Interface mutations in a minibinder against a DUF6894 protein

The target is a DUF6894 domain-containing protein from Methylobacterium.

Target sequence: MPRYFFDIDICGNAARDPEGVVLENDEAARLAVTGVLHDVALATLPDGKPQLFVATVRSPERGPLFRTTMRLETERVGAAALIA

Starting binder sequence: SRVVRKTVTVRAGSRTYEVELTATVPDAALAEDDAADGAVFGTLRARFPDGREVPFPVAIARKDAHNPKLSARVVGDLLEISAGLGRRRAPLN

A model of the two together, with the target as the first chain:
């Protein structure tokens, strides 16, 4: 079973996975990265700041395989948005 | 790495399961306090009595990273396992 490495970038702060995780196949790795992004959002979003989360799955033999991005944006709308 | 391990006993129907939970956090993830993000990478692993081992990549809240709280509960025919905020489900059988 292949070893996959999960790297996380939270608003420009990168964390690399030095050990990796053995998973059954690429589909398992693709699903797992979504779970990681969910955890990160749960830990950080309540502070109200704009949030950008990027998770990358890579393999030793094939390099980067999947990249998932989650972005939370809040924008002002209505009359206030017309101010230049 | 920092490794936290806990064995939990859970009951589903008439059967009892002894499951070993492991959370692993790389030392590099613990090196700096990044208060703005609040989370670090880790691996949550469950070892079942039938010898099956199921790993889950997770993010762990930074405040919990040195000693992630491990727990489990039964949800139908699934085991829900946790390391702090990270939750994952695996079949009991």
């Amino acid at each position: 079973m292949p070893r996959y490495f999960f790297d996380i970038d939270i608003c420009g702060n990168a964390a690399r996975d030095p050990e990796g995780v053995v998973l059954e196949n690429d589909e398992a790795a693709r699903l797992a990265v979504t779970g990681v992004l969910h955890d990160v959002a749960l830990a950080t979003l309540p502070d109200g700041k704009p949030q950008l989360f990027v998770a990358t799955v890579r393999s030793p033999e094939r390099g980067p395989l999947f990249r998932t991005t989650m972005r939370l944006e809040t924008e002002r709308v209505g009359a206030a948005a017309l101010i230049a | 790495s920092r490794v936290v391990r806990k064995t939990v006993t859970v009951r589903a129907g008439s059967r009892t399961y002894e499951v070993e939970l492991t959370a692993t956090v790389p030392d590099a993830a613990l090196a700096e306090d990044d208060a703005a993000d609040g989370a670090v990478f880790g691996t949550l692993r469950a070892r079942f009595p039938d010898g099956r081992e199921v790993p889950f990549p997770v993010a762990i809240a930074r405040k919990d990273a040195h000693n992630p709280k491990l727990s489990a509960r039964v949800v139908g025919d699934l085991l829900e396992i946790s390391a702090g905020l990270g939750r994952r489900r695996a079949p009991l059988n």

All structures and changes in binding described here are computed predictions, not measurements.

The first round makes L85A/R88K in the binder. L85, in a loop, rests against target L42, while the strand residue R88 forms a salt bridge with target D39 and both touches target G35 and hydrogen-bonds to its backbone. In the presence of L85A/R88K, predicted binding appears essentially unaffected, and the starting design remains the parent, the best design so far. A85 still reaches target L42 and K88 keeps both polar interactions, which suggests that another long, positive side chain can stand in for arginine.

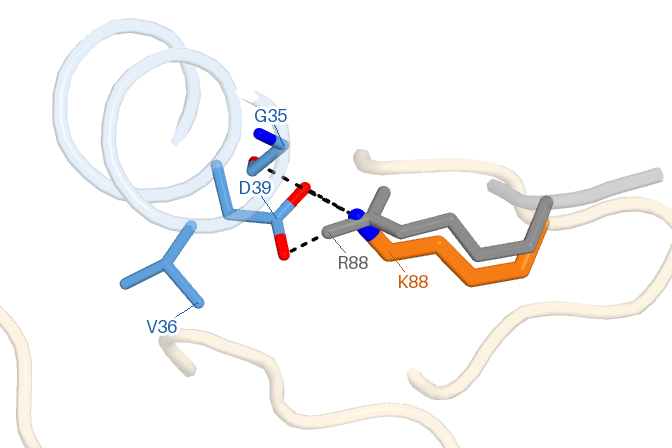
R88K beside target G35, V36 and D39, with the old side chain gray, the new one orange and target residues blue. Here and below, any dashes link polar atoms that lie close in one sampled model; only those that persist from model to model count as bonds in the text.

The second round makes P57F in the binder's fourth strand, where proline sits against target F6, V21 and A32. This mutation greatly weakens predicted binding and is dropped. No reliable complex is obtained, but the phenyl ring is plausibly too large for this hydrophobic site.

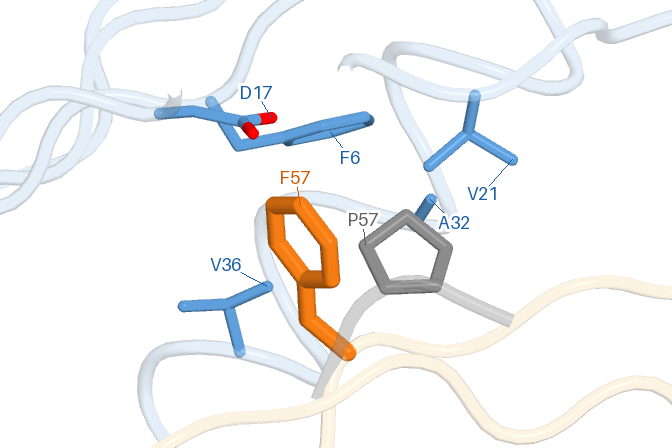
P57F with target F6, V21 and A32.

Next, D37Q/G38P alters a binder loop in which D37 makes no lasting contact and G38 only grazes target A43 and T44. The thing to know about this pair is that it strengthens the modelled interaction, and it enters the parent. Q37 hydrogen-bonds to the backbone of target N13 and A14 and lies against N13 and A15, while P38 meets target I10 and T44. Binder P26, A36 and P57 also gain contacts with target E19, N13 and L23, respectively. Glutamine supplies a hydrogen-bond donor that aspartate lacks, and proline may stiffen the loop, but their contributions cannot be separated.

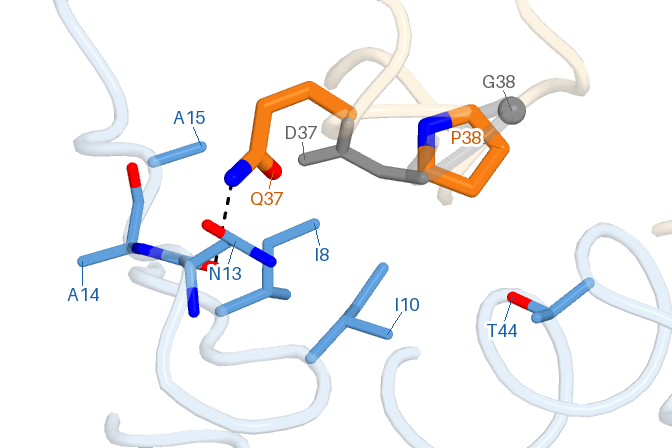
D37Q/G38P, with the old binder laid onto the new pose, near target I10, N13, A14, A15 and T44.

Q37N then shortens the amide side chain that reaches target N13, A14 and A15. Against the target, it makes for a binder predicted to be about unchanged, so Q37 stays. N37 only brushes these residues and target I10, implying that the glutamine's hydrogen bonds are not essential.

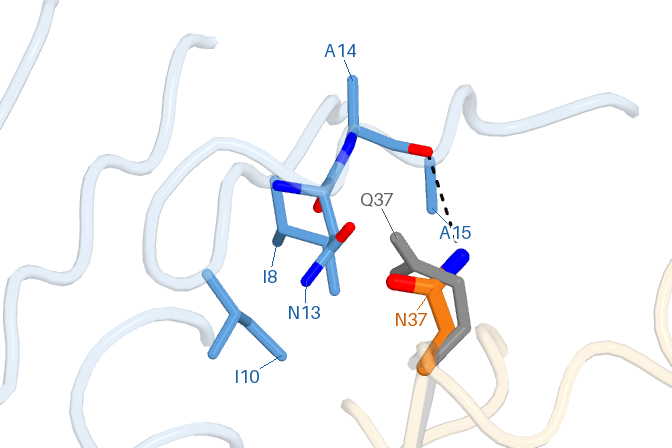
Q37N with target I10, N13, A14 and A15.

The fifth round makes L85T/G86Y in the binder loop where L85 contacts target L42 and A43 and G86 skims target D39. The pair disfavors predicted binding and is not kept. T85 retains only a faint contact with target L42, while Y86 lies against target D39 and L42. Either the lost leucine packing or the added ring could be responsible.

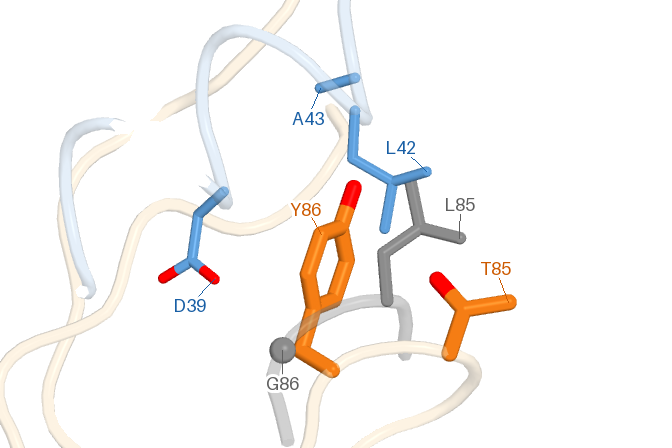
L85T/G86Y with target D39, L42 and A43.

E32T replaces a binder loop glutamate that lightly touches target A15 and R16. In its presence, computed binding appears much the same, and the parent stands. T32 has no persistent contact, and binder Q37 loses its hydrogen bond to target A14. Neither that bond nor the charge near target R16 seems to contribute much.

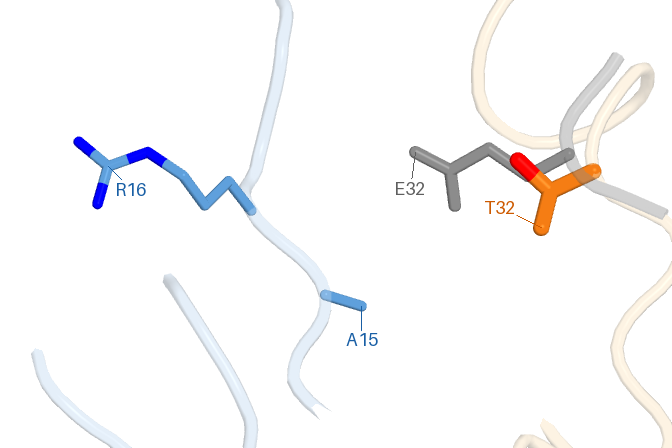
E32T with target A15 and R16.

G86Y is next made alone, at the binder glycine bordering target D39. The mutation weakens predicted binding and is discarded. Y86 again lies against target D39 and L42, and binder A61 gains contact with target A43. Tyrosine is therefore unfavorable even without L85T, and despite the added contacts, perhaps because the loop must strain to accommodate it.

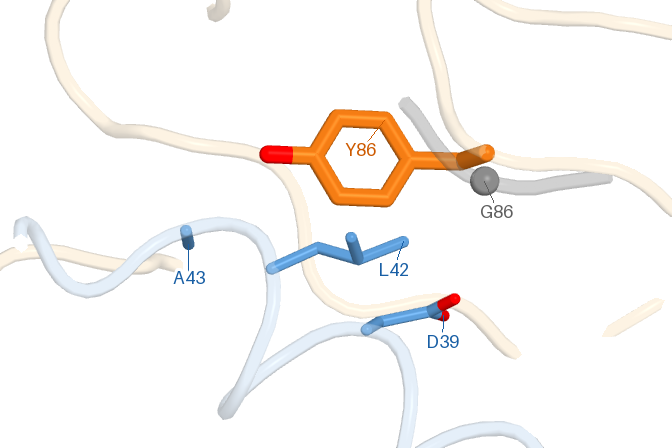
G86Y with target D39, L42 and A43.

A61V enlarges a residue of the binder's fourth strand that just reaches target A43. The point about A61V is that it leaves the modelled interaction more or less alone, so alanine is retained. Valine makes fuller contact with target A43, but this extra nonpolar surface apparently adds little.

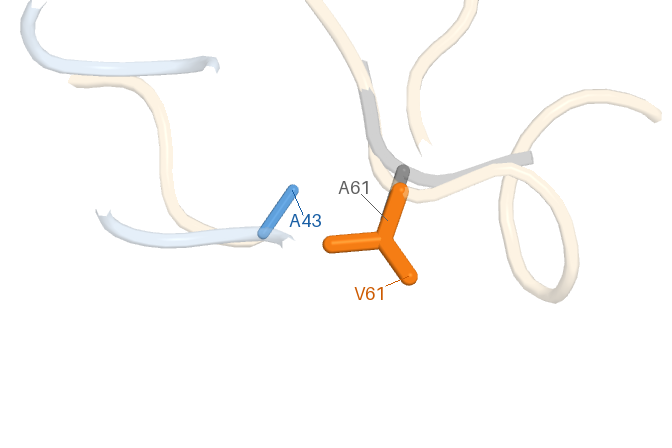
A61V with target A43.

The ninth round makes P38Y, replacing the binder proline that lies against target I10 and T44. Against the target, P38Y makes for a worse binder in the prediction, and proline stays. Y38 keeps both contacts and extends to target P50, but binder Q37 loses its packing with target N13 and its hydrogen bonds to N13 and A14. Since Q37N gives up similar contacts without clear cost, these losses may signal a shifted or loosened loop more than they cause the decline.

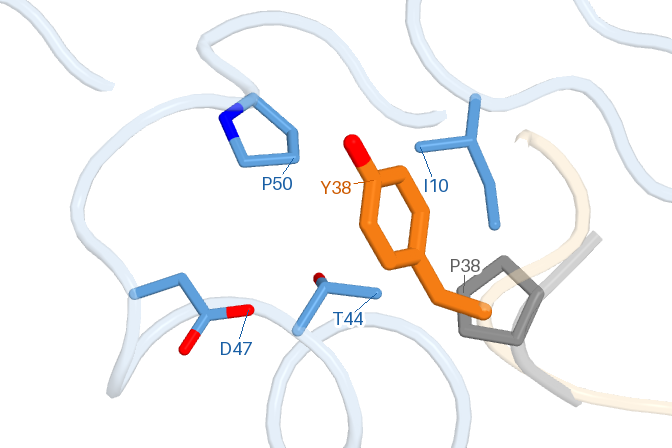
P38Y with target I10, T44 and P50.

P57W places the largest aromatic side chain where the binder's proline meets target F6, V21, L23 and A32. This mutation within the binding region strongly disfavors predicted binding and is rejected. The binder can no longer be placed with confidence, consistent with a site too tight for an indole ring.

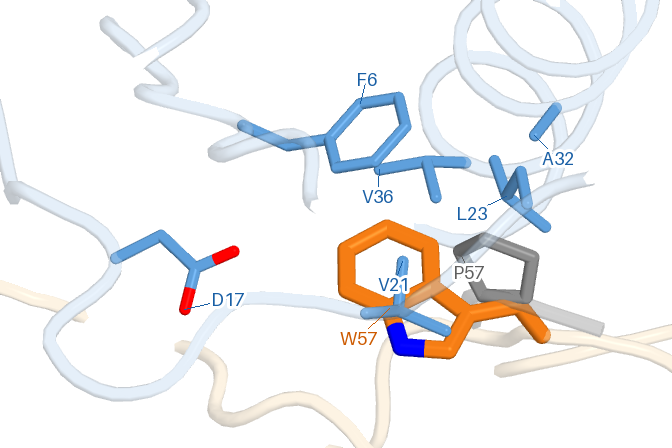
P57W with target F6, V21, L23 and A32.

S1T/P57Y changes the same proline together with the binder's N-terminal serine, which grazes target E19. In the presence of both mutations, modelled binding appears greatly diminished, and neither is kept. There is no dependable structure from which to read contacts. Tyrosine is the likelier cause, given the other aromatic residues tried at this position, although S1T is not tested alone.

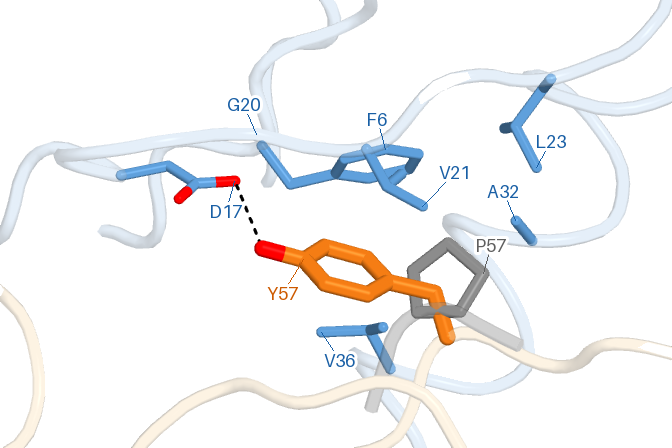
P57Y with target F6, V21, L23 and A32.

The twelfth round makes G86P, at the binder glycine that scarcely reaches target D39. This mutation strengthens predicted binding and joins D37Q/G38P in the parent. P86 rests against target D39, although binder Q37 loses its hydrogen bond to target A14. Tyrosine also touches target D39, so contact alone is an unlikely explanation. More probably, the compact proline holds the loop in a suitable shape without adding much bulk.

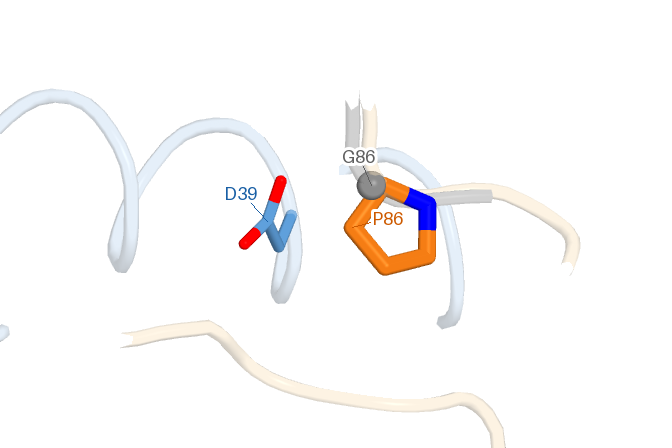
G86P with target D39.

R88N exchanges the binder arginine that engages target D39 and the backbone of target G35 for a short, neutral amide. What matters about R88N is that it severely weakens the computed interaction, so arginine remains. No trustworthy arrangement of the two chains emerges. Asparagine lacks the reach and charge that arginine and lysine share, and presumably cannot replace the salt bridge.

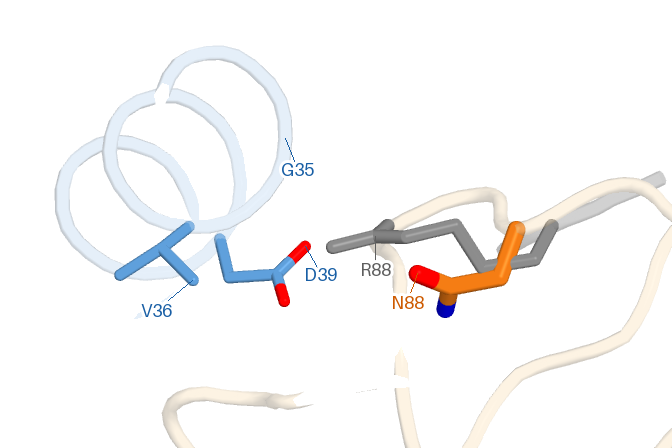
R88N with target G35, V36 and D39.

D34P alters a binder loop residue that has no stable contact with the target. It makes for a better predicted binder and is carried forward. P34 makes no stable contact either, and the one gain is between binder A39 and target V40. The effect is probably indirect, through a more ordered loop or the removal of a negative charge, and the contacts do not distinguish the two.

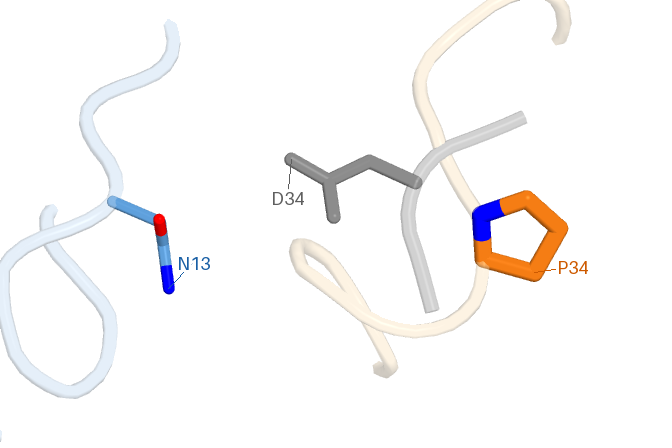
D34P with target N13.

R88Y returns to the binder arginine that bonds to target G35 and D39. Tyrosine in this part of the binding region heavily disfavors predicted binding, and the parent is unchanged. The modelled complex is too uncertain to interpret. A large side chain with a hydrogen-bond donor is evidently insufficient, which points to a need for positive charge opposite target D39.

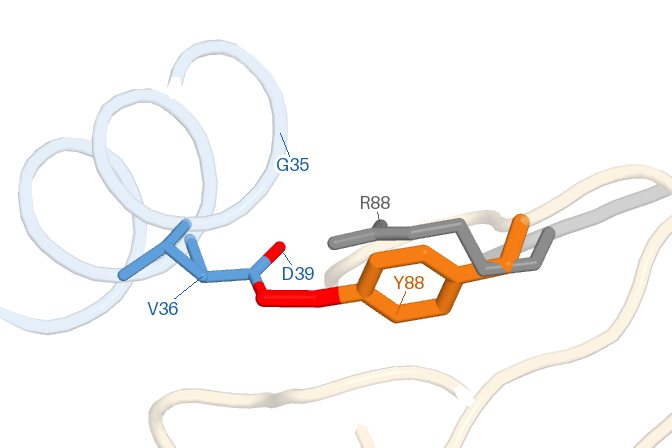
R88Y with target G35, V36 and D39.

The sixteenth round makes P38L, again at the binder proline touching target I10 and T44. In the presence of leucine, predicted binding appears sharply diminished, and the mutation is dropped. L38 keeps the contact with target T44 but not with I10, and binder A36 parts from target N13. Together with P38Y, this suggests that the position depends on proline's shape and backbone constraint more than on hydrophobic surface.

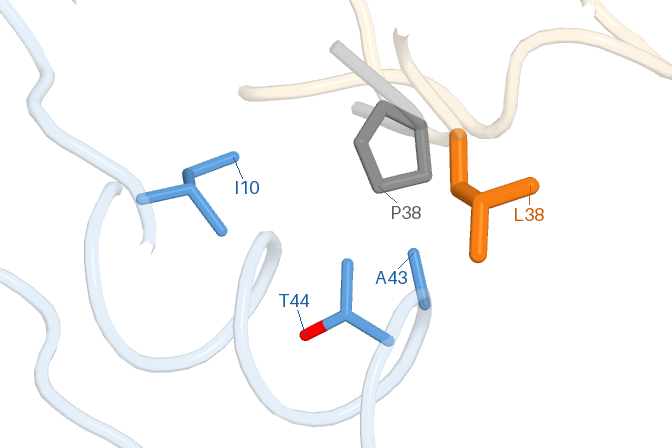
P38L with target I10, A43 and T44.

F41I, in the binder's third strand, replaces a ring that lies against target F6 and D17 in the current parent. This mutation strengthens modelled binding and is adopted. I41 keeps both contacts and adds target I8, which F41 also reaches in the starting design. Binder P57 trades target L23 for V36, while binder A36 and A39 lose their packing with target N13 and V40, respectively. The β-branched isoleucine suits a strand, and its smaller size may let the hydrophobic surfaces settle together more comfortably.

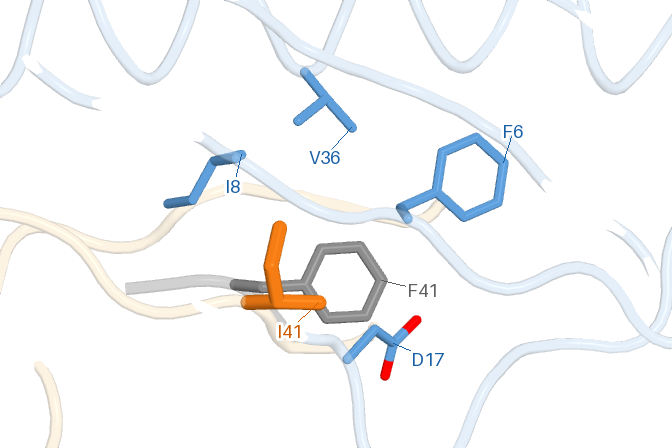
F41I with target F6, I8 and D17.

Q37M/P57F changes two binder sites: Q37 now hydrogen-bonds to the backbone of target A14 and touches A15, and P57 sits among target F6, V21, A32 and V36. The notable thing about the pair is that it greatly weakens the predicted interaction, so it is set aside. M37 contacts target I10, N13 and A15 without the hydrogen bond, and F57 spreads over target F6, G20, V21, L23 and V36. Binder A36 and P38 gain contacts, but binder I41 loses target F6 and D17. The ring may crowd I41 away from its partners, in keeping with the result for P57F alone, though a cost from methionine is not excluded.

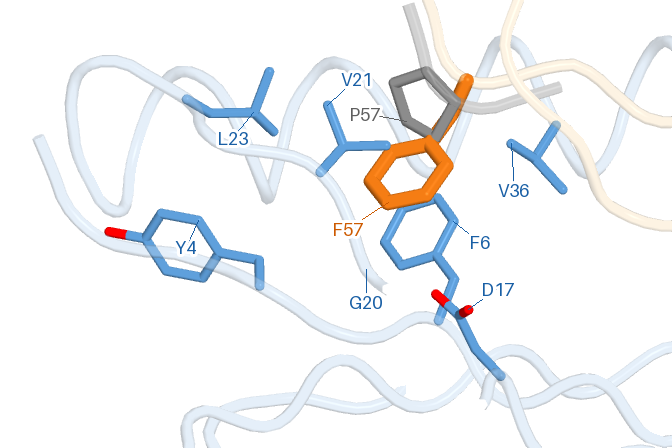
P57F with target F6, G20, V21, L23 and V36.

A59D introduces a carboxylate into the binder's fourth strand, where alanine touches target D39 and hydrogen-bonds to it through its own backbone. Against the target, A59D is expected to make for a far worse binder, and it is not kept. No reliable binding mode is found. Crowding and repulsion between the new aspartate and target D39 are the likely reasons.

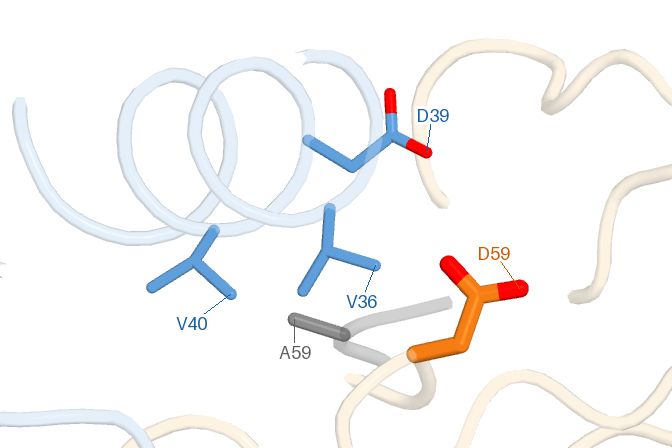
A59D with target V36, D39 and V40.

The best design overall carries D34P/D37Q/G38P/F41I/G86P. Its interface is modelled with confidence, and it is predicted to bind far better than the starting design.

Final binder sequence: SRVVRKTVTVRAGSRTYEVELTATVPDAALAEDPAAQPAVIGTLRARFPDGREVPFPVAIARKDAHNPKLSARVVGDLLEISAGLPRRRAPLN

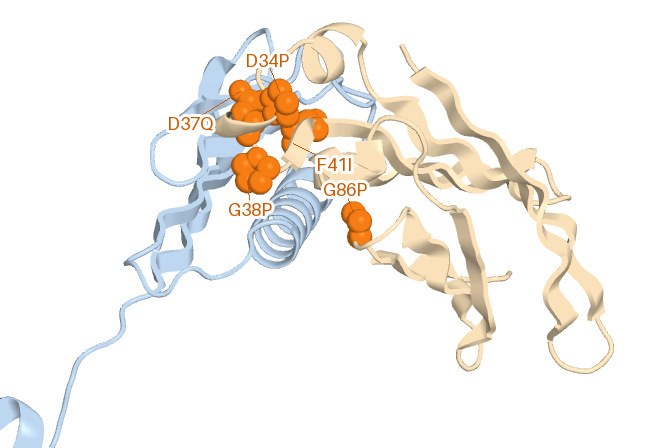
The whole final complex, with the target pale blue, the binder pale orange and side chains that differ from the start as orange spheres.

The predictions favor a binder that covers the target's hydrophobic surface at F6, I8, V21, A32 and V36 with compact nonpolar side chains, here I41, P55 and P57. Around target D39 they favor a small, uncharged residue at binder position 59, whose backbone supplies a hydrogen bond, and a long, positive one at position 88, where arginine or, apparently, lysine forms the salt bridge and also bonds to the backbone of target G35.

In the binder's loops the predictions prefer proline: at position 38 against target I10, at 86 against target D39, and at 34 without steady contact. Either amide serves at binder position 37, and positions 32, 61 and 85 tolerate threonine, valine and alanine, respectively. The binder substitutions to avoid are aromatic rings at 57, tyrosine at 86, tyrosine or leucine at 38, aspartate at 59 and loss of the positive charge at 88.